Fitting a nanobody to a UPF0033 domain

A tryptophan sits on a helix of the target, a UPF0033 domain-containing protein from Sphingomonadales, with a proline, a leucine and three arginines nearby. The binder is a nanobody that meets this site with its loops CDR1, CDR2 and CDR3 and part of its framework. Every structure and binding outcome here is computed rather than measured.

Target sequence: MTNEASTLVVDARGMRCPWPALRLARAMREAADVLLIADDPQAGREVTAMAGEHGWSVETDSASAADEGRWRVRR

Starting nanobody: QLQLQESGPGLVKPSETLSLTCTVSGGSISTSGYLWGWIRQPPGKGLEWIGHILDGVIRFYNPSLENRVTISVDTSKNQFSLKLSSVTAADTAVYYCARGNEEGEGDIVEAVEYRGQGTLVTVSS

The predicted pose of the binder on its target:
């Protein structure tokens, strides 16, 4: 069985731009697999831009709600 | 010990580009974990966040200004810069370069730990 890296969960609900993306950036220094949870409407754009700058992959979680997004970010 | 110093023209004509440089001494702009950027204070008003850069590549801008703002880094000179295009009289302010803490919430200007003495930029015909 391949050893699966544990996912570090970053809960940034209640935070506005730029804080969710900054929390993600900090977490990605320590972990290769991060789940970001945020409800700022700008969070997805910021996450996507940051991941592009670093070459990280981003997957939107199907459990995302209309007022809350979840992004799985890996490097 | 850490010092930030703004430089650039203090008078800019409407519709032109405001351009400032911050020179950092006593520390490196390449140090991970810090936000390097710009805030301003229009006359008689509070501090307003303009934008910052993290890790030399990730740019975050105030949404109300983002289509007019560019922040650049020159690590060889330990400098970063601001360009604000298409200025109007509303852009007249004291401009500060700043180093902030990447950890925080609420108003980003509250995360500023160090700033320069500020430079007045007047937008006037």
């Amino acid at each position: 069985m391949t050893n699966e890296a544990s996912t570090l969960v970053v809960d940034a609900r209640g935070m506005r731009c730029p804080w969710p993306a900054l929390r993600l950036a900090r977490a990605m220094r320590e972990a290769a697999d991060v789940l970001l949870i945020a409800d700022d409407p700008q969070a997805g754009r910021e996450v996507t831009a940051m991941a592009g700058e670093h070459g990280w992959s981003v997957e939107t979680d199907s459990a995302s709600a209309a007022d809350e997004g979840r992004w799985r970010v890996r490097r | 010990q850490l010092q930030l110093q703004e430089s650039g023209p203090g008078l800019v004509k409407p519709s032109e580009t405001l351009s400032l440089t911050c020179t950092v001494s006593g520390g490196s702009i390449s140090t991970s974990g810090y936000l390097w950027g710009w805030i301003r204070q229009p006359p008689g008003k509070g501090l307003e966040w303009i934008g910052h850069i993290l890790d030399g590549v990730i740019r975050f801008y105030n949404p109300s200004l983002e289509n007019r703002v560019t922040i650049s880094v020159d690590t060889s000179k330990n400098q970063f810069s601001l360009k604000l295009s298409s200025v109007t009289a509303a852009d007249t302010a004291v401009y500060y370069c700043a180093r902030g803490n990447e950890e925080g919430e609420g108003d980003i200007v509250e995360a500023v730990e160090y700033r320069g003495q500020g430079t007045l930029v007047t937008v006037s015909s």

Numbering is sequential along each chain and follows no antibody scheme. Mutations are always in the binder, and each round is built on and compared with the running best, initially the starting nanobody.

Problem 1. In CDR3, Gly104 and Gly106 make backbone hydrogen bonds to target Arg23 and Trp19, respectively. What do Gly104Asp and Gly106Asp do?

Solution. The pair is predicted to be harmful and is dropped. No reliable binding pose emerges, so perhaps one of these positions cannot accommodate aspartate.

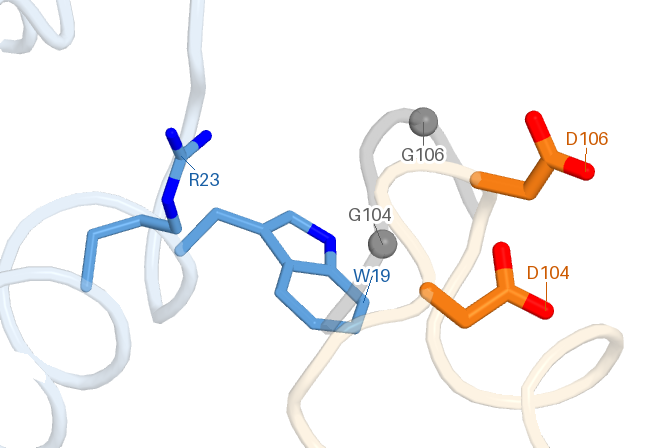
Gly104Asp and Gly106Asp, with old side chains gray, new ones orange, and target Trp19 and Arg23 blue. These views use one predicted model apiece and draw its polar contacts as dashes; the text counts only contacts that most of the models share.

Problem 2. Binder Glu102 rests on target Arg26 and forms a salt bridge with target Arg29, while binder Gly104 bonds to target Arg23. How do Glu102Gln and Gly104Trp fare?

Solution. They are predicted to be harmful and are discarded. The complex cannot be modelled with confidence; lost charge or added bulk could be responsible.

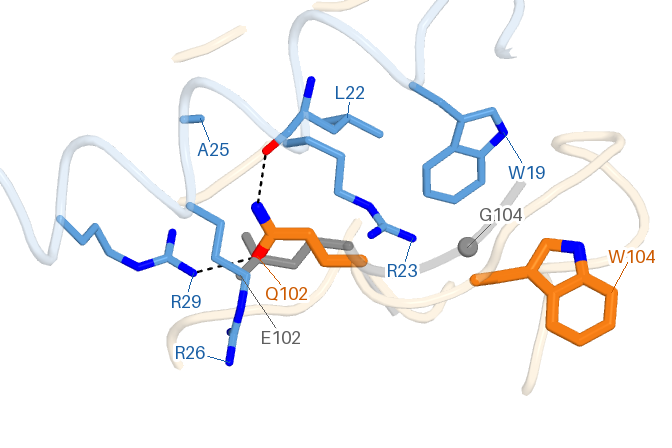
Glu102Gln and Gly104Trp with target Arg23, Arg26 and Arg29.

Problem 3. Glu103Asp shortens a residue that lies against target Arg26 and pairs with its charge. Gly104Asp accompanies it beside target Arg23. What follows?

Solution. The change is predicted to be harmless, and the running best stays. Asp103 keeps the salt bridge, Asp104 keeps its backbone bond and touches target Trp19, and binder Glu102 gains a backbone bond to target Arg23. Position 104 can evidently take aspartate here, casting suspicion on Gly106Asp in round 1.

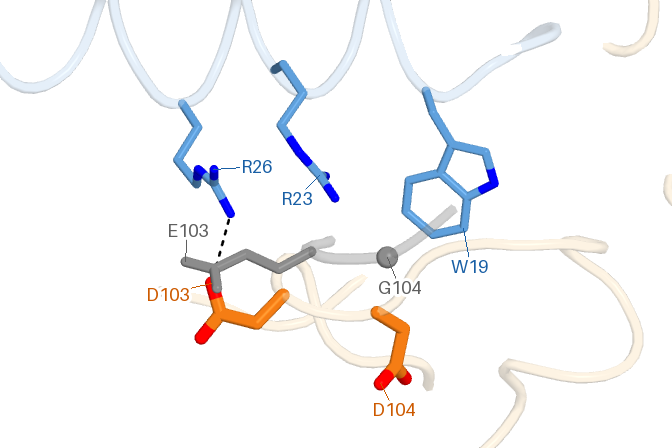
Glu103Asp and Gly104Asp with target Trp19, Arg23 and Arg26.

Problem 4. Val57 in CDR2 grazes target Glu53 and His54, and binder Glu103 pairs with target Arg26. What about Val57His with Glu103Val?

Solution. Predicted to be harmless but no better, they are not kept. His57 remains peripheral, and Val103 touches target Arg26 without a salt bridge, suggesting that this bridge is dispensable.

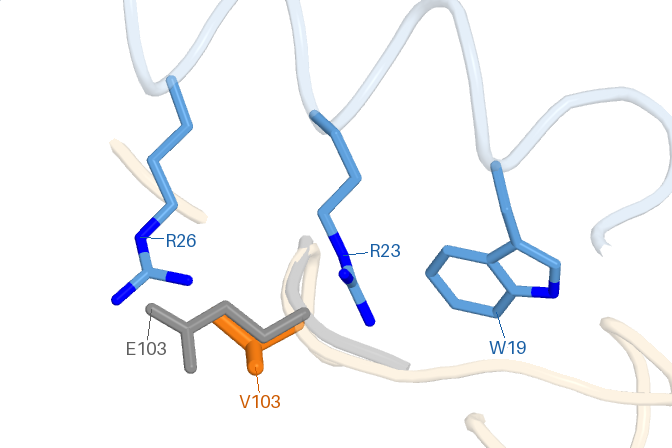
Glu103Val with target Trp19, Arg23 and Arg26.

Problem 5. Arg59 in CDR2 has no steady partner. What happens when Arg59Lys joins Glu103Asp, at the salt bridge to target Arg26?

Solution. The running best stands, as the pair is predicted to be harmless. Lys59 finds no lasting contact and Asp103 still engages target Arg26, as might be expected when both charges are preserved.

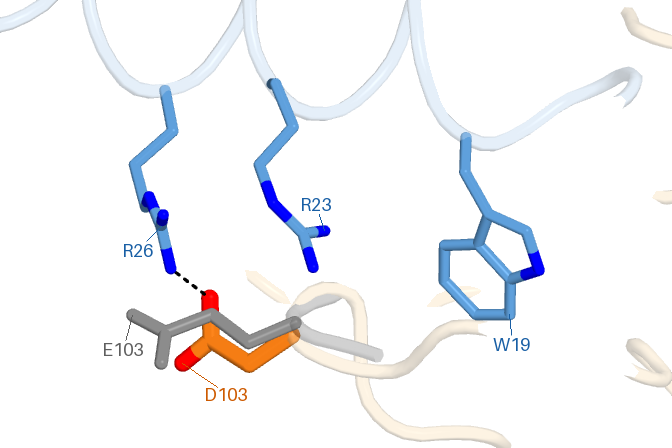
Glu103Asp with target Trp19, Arg23 and Arg26.

Problem 6. In CDR2, Ile58 lies against target Met50 and His54, and Phe60 covers target Pro18, Ala21 and Leu22. What do Ile58Ser and Phe60Val do?

Solution. Together they are predicted to be very helpful and give the new running best. Ser58 still touches target Met50 and hydrogen-bonds to target His54, while Val60 retains target Pro18 and Leu22. Binder Leu35, Val57 and Arg59 gain contacts with target Trp19, His54 and Glu53, respectively, the last through a backbone hydrogen bond. Smaller side chains probably let CDR2 settle closer, though neither mutation can be credited alone.

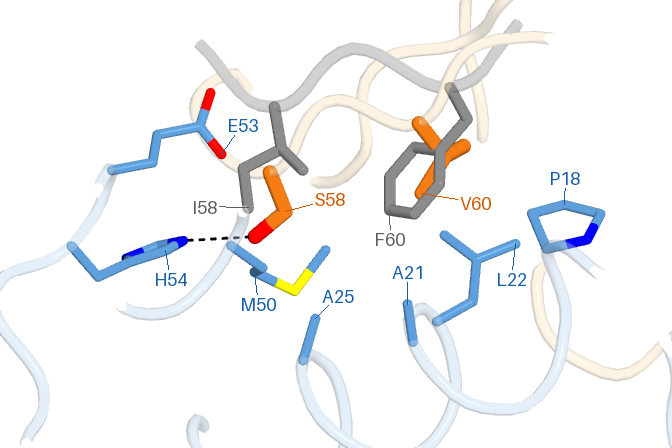
Ile58Ser and Phe60Val with target Pro18, Leu22, Met50 and His54.

Problem 7. Binder Arg59 now holds target Glu53 by packing, a salt bridge and a backbone bond. Binder Glu102 meets target Arg23, Arg26 and Arg29. How do Arg59Lys and Glu102Asp fare?

Solution. They are predicted to be harmless and are not adopted. Lys59 loses the salt bridge, Asp102 moves its own from target Arg29 to Arg26, and binder Ser32 loses a hydrogen bond to target Arg29. New contacts may compensate: binder Leu54 with target Arg26, and binder Glu105 with target Arg16.

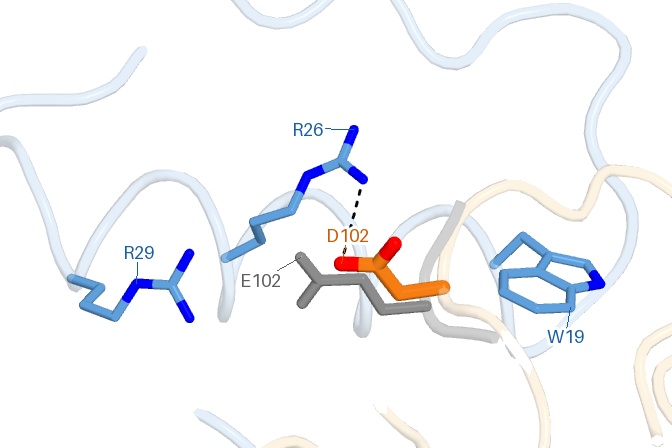
Glu102Asp with target Trp19, Arg26 and Arg29.

Problem 8. Ile108 in CDR3 sits against target Pro18 and Trp19, and binder Arg59 holds target Glu53. What comes of Arg59Ser with Ile108Asn?

Solution. This pair is predicted to be very harmful and is dropped. No dependable pose is found. Asparagine may suit the nonpolar patch poorly, and serine cannot form the salt bridge.

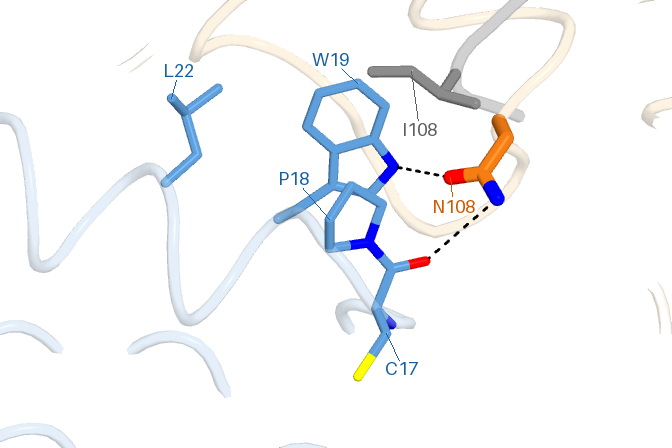
Ile108Asn with target Pro18, Trp19 and Leu22.

Problem 9. Arg59Lys alters the partner of target Glu53, and Gly106Glu adds a side chain where the backbone bonds to target Trp19. What results?

Solution. The result is predicted to be harmful, so nothing is kept. Both backbone bonds survive, but the salt bridge to target Glu53 goes. Round 7 tolerated that loss, making Glu106 the likelier cause, although its contacts do not show why.

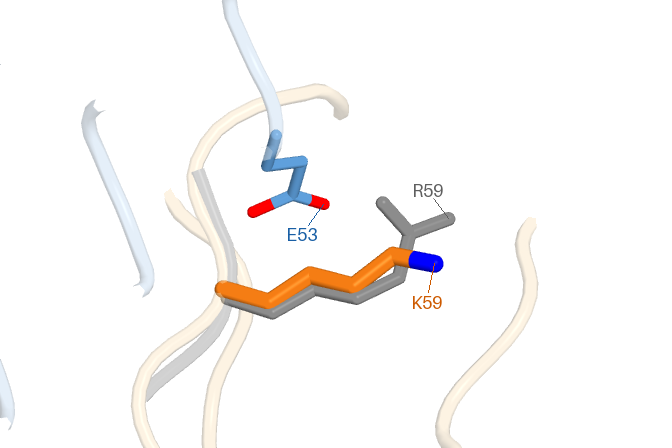
Arg59Lys with target Glu53.

Problem 10. Binder Val60 touches target Pro18 and Leu22, while Glu105 in CDR3 brushes target Met15, Trp19 and Arg23. What about Val60Leu and Glu105Leu?

Solution. Predicted to be very harmful, they are set aside. The binder's placement becomes uncertain. Leucine may crowd position 60, or removing an acid near the target's arginines may be costly.

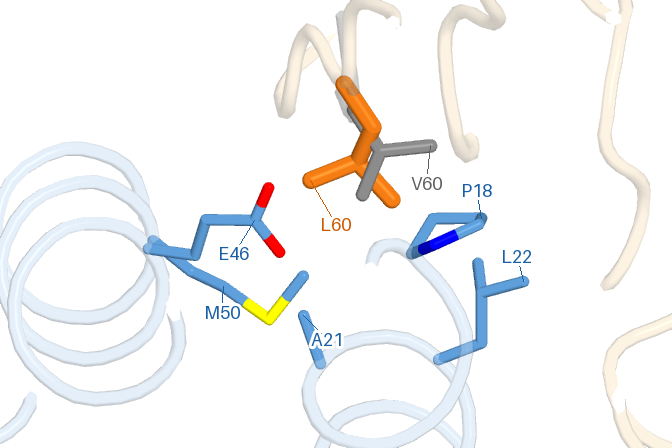
Val60Leu with target Pro18, Ala21, Leu22 and Met50.

Problem 11. Gly33 in CDR1 just reaches target Arg29, and Leu54 in CDR2 rests on target Leu22 and Ala25. How do Gly33Trp and Leu54Phe fare?

Solution. The two are predicted to be very harmful and are rejected. Trp33 lies against target Arg29 and Phe54 adds target Arg26, but binder Ser32 loses its hydrogen bond, and binder Arg59 and Glu102 lose packing. The rings seem to gain contact by displacing other residues.

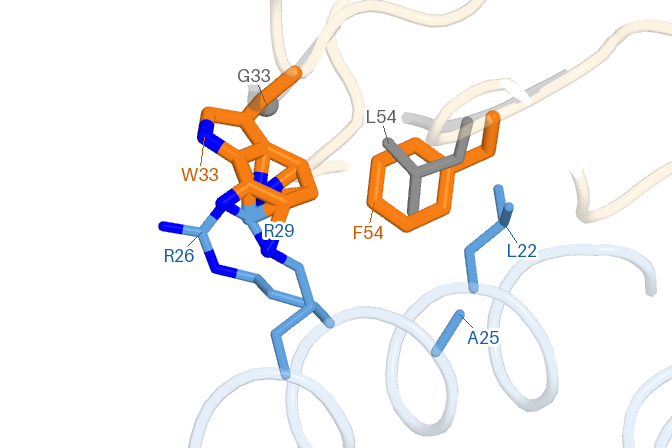
Gly33Trp and Leu54Phe with target Leu22, Ala25, Arg26 and Arg29.

Problem 12. Binder Ser58 touches target Met50 and bonds to target His54, while binder Arg59 holds target Glu53. What do Ser58Thr and Arg59Lys do?

Solution. Though conservative, they are predicted to be very harmful and are dropped. Thr58 keeps the hydrogen bond, but Lys59 retains only its backbone bond, and binder Leu35, Val57 and Val60 lose target Trp19, His54 and Leu22, respectively. Threonine's extra methyl may prop CDR2 away, with lysine possibly contributing.

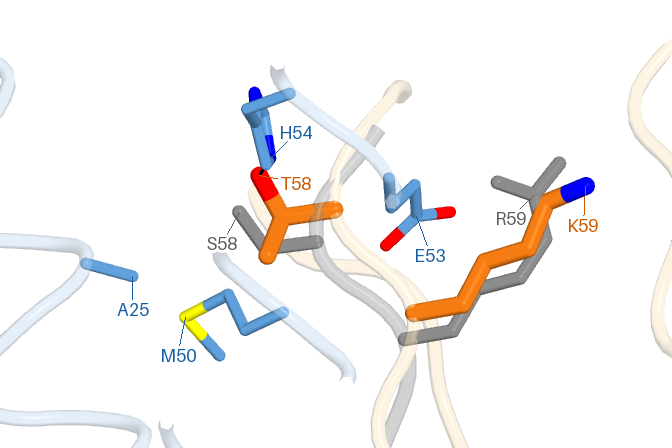
Ser58Thr and Arg59Lys with target Met50, Glu53 and His54.

Problem 13. Leu35 in CDR1 contacts target Trp19 and Leu22, and Asp107 in CDR3 skims target Arg16. What follows from Leu35Arg and Asp107Ala?

Solution. The running best stays, since they are predicted to be very harmful. No trustworthy pose results. Plausibly, a positive charge is unwelcome on a nonpolar patch bordered by arginines.

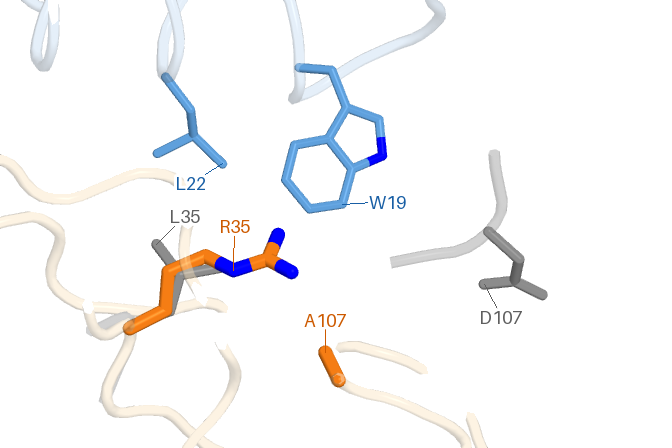
Leu35Arg and Asp107Ala, overlaid on the earlier design's pose, with target Trp19 and Leu22.

Problem 14. In CDR3, Asn101 lightly touches target Trp19, and Glu102 engages target Arg23, Arg26 and Arg29. What about Asn101Ile with Glu102Ser?

Solution. The combination is predicted to be very harmful and is discarded. The pose is unresolved, as in round 2, which also removed the acid at 102. That charge may matter, but neither round isolates it.

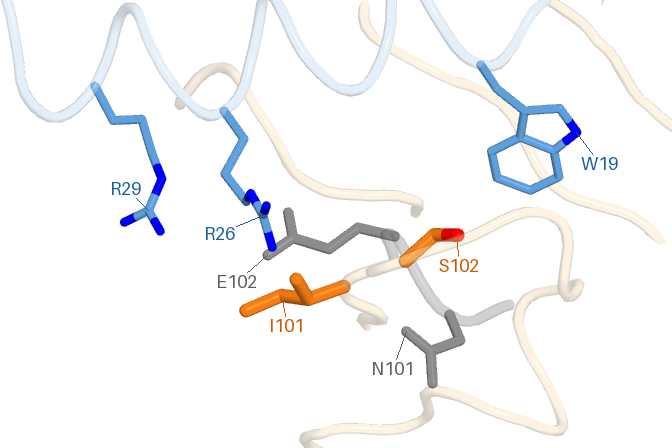
Asn101Ile and Glu102Ser with target Trp19, Arg26 and Arg29.

Problem 15. Binder Val57 leans on target His54, and binder Glu103 forms a salt bridge with target Arg26. How do Val57Lys and Glu103Ser fare?

Solution. They are predicted to be helpful, and this variant becomes the running best. Lys57 makes a backbone hydrogen bond to target His54. Ser103 makes one to target Arg23 and also hydrogen-bonds to target Arg26. Together, these bonds seem to outweigh the lost packing and salt bridge.

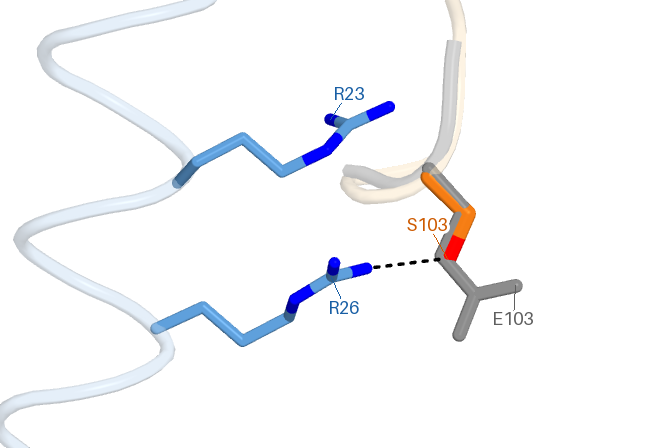
Glu103Ser with target Arg23 and Arg26.

Problem 16. Binder Arg59 holds target Glu53, and binder Val60 meets target Pro18 and Leu22. What comes of Arg59Asn and Val60Phe?

Solution. Predicted to be very harmful, the pair is not kept. Phe60 adds target Ala21 and Met50, but Asn59 scarcely reaches target Glu53. Binder Leu35 and Leu54 each lose a contact, and binder Lys57 trades its backbone bond for packing. The ring may wedge CDR2 outward while asparagine loosens its anchor.

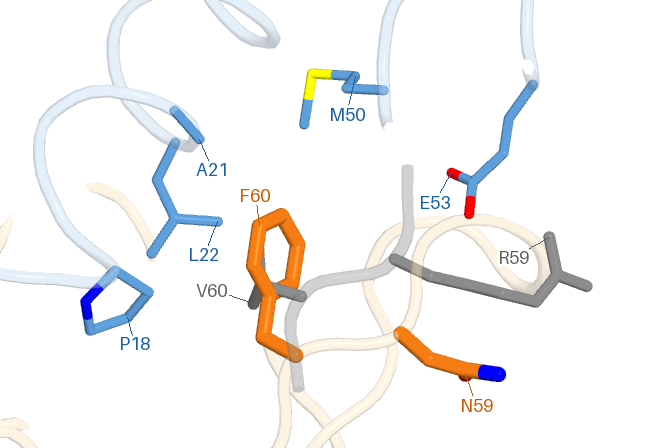
Arg59Asn and Val60Phe with target Pro18, Ala21, Leu22, Met50 and Glu53.

Problem 17. Binder Gly104 bonds to target Arg23, and binder Glu105 now rests on target Met15. What do Gly104Ser and Glu105Pro do?

Solution. They are predicted to be very harmful and are dropped. No convincing pose appears. Since position 104 has accepted aspartate, proline's constraint on the backbone or the lost acid at 105 is the likelier cause.

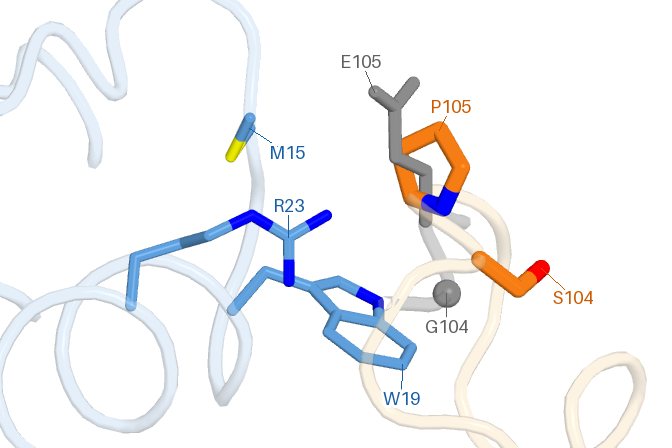
Gly104Ser and Glu105Pro with target Met15, Trp19 and Arg23.

Problem 18. Binder Ser103 bonds to target Arg23 and Arg26, and binder Gly106 to target Trp19. What about Ser103Asn with Gly106Asn?

Solution. This change is predicted to be very harmful, leaving the running best in place. Asn103 bonds only to target Arg26, Asn106 touches target Met15 and Trp19 without its backbone bond, and binder Lys57 loses its bond to target His54. Added packing apparently cannot replace these backbone bonds.

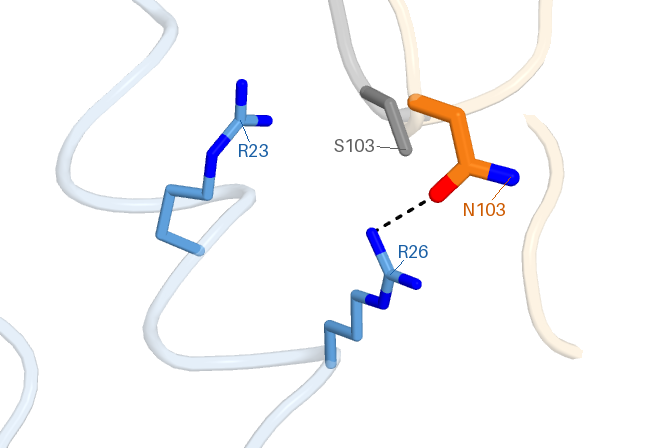
Ser103Asn with target Arg23 and Arg26.

Problem 19. In CDR3, Glu102 spans target Arg23, Arg26 and Arg29, and Ala111 abuts target Trp19. How do Glu102Tyr and Ala111Leu fare?

Solution. The pair is predicted to be very harmful and is rejected. Without a reliable pose, lost charge and crowding at the tryptophan both remain possible causes.

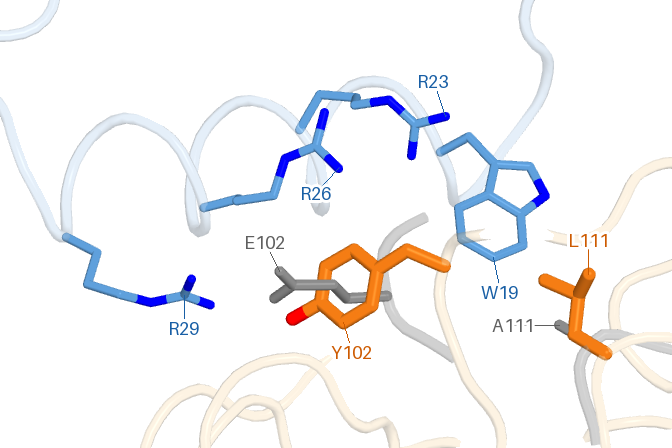
Glu102Tyr and Ala111Leu, overlaid on the earlier design's pose, with target Trp19, Arg23, Arg26 and Arg29.

The overall best design comes from round 15 and carries Val57Lys, Ile58Ser, Phe60Val and Glu103Ser. It is predicted to be far better than the start, with moderate confidence in its modelled interface.

Final nanobody: QLQLQESGPGLVKPSETLSLTCTVSGGSISTSGYLWGWIRQPPGKGLEWIGHILDGKSRVYNPSLENRVTISVDTSKNQFSLKLSSVTAADTAVYYCARGNESGEGDIVEAVEYRGQGTLVTVSS

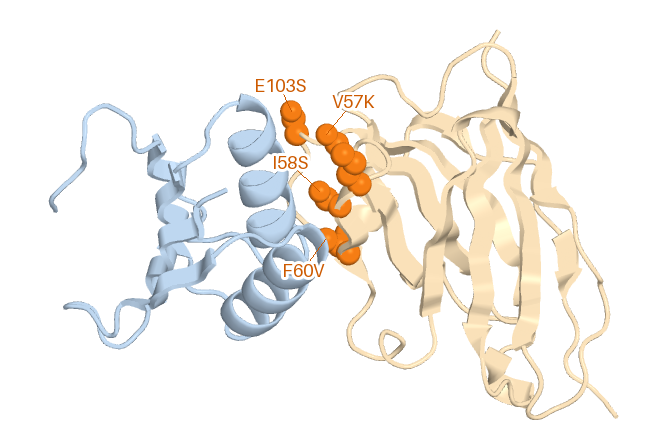
The final complex, with the target pale blue, the binder pale orange and side chains that differ from the start as orange spheres.

Against this target, the predictions favor a closely fitted nonpolar cover for target Pro18, Trp19 and Leu22, supplied by binder Leu35, Trp49, Leu54, Val60, Ile108 and Ala111. In CDR2 they favor small Ser58 together with Val60, which appears to let Arg59 and Lys57 bond to target Glu53 and His54.

Along the target's arginines, they favor an acid at binder position 102, with binder Ser32 and Asp55 also meeting target Arg29. Binder position 103 is more permissive, and serine does best there in company with Lys57. Binder Gly104 and Gly106 supply backbone bonds to target Arg23 and Trp19, and every variant replacing Gly106 fares worse.

Because mutations come in pairs, the warnings for single positions are inferences. The predictions disfavor extra bulk at binder positions 58 and 60, rings at 33 and 54 together, polar or charged residues at 35 and 108, and removal of the acids at 102 and 105.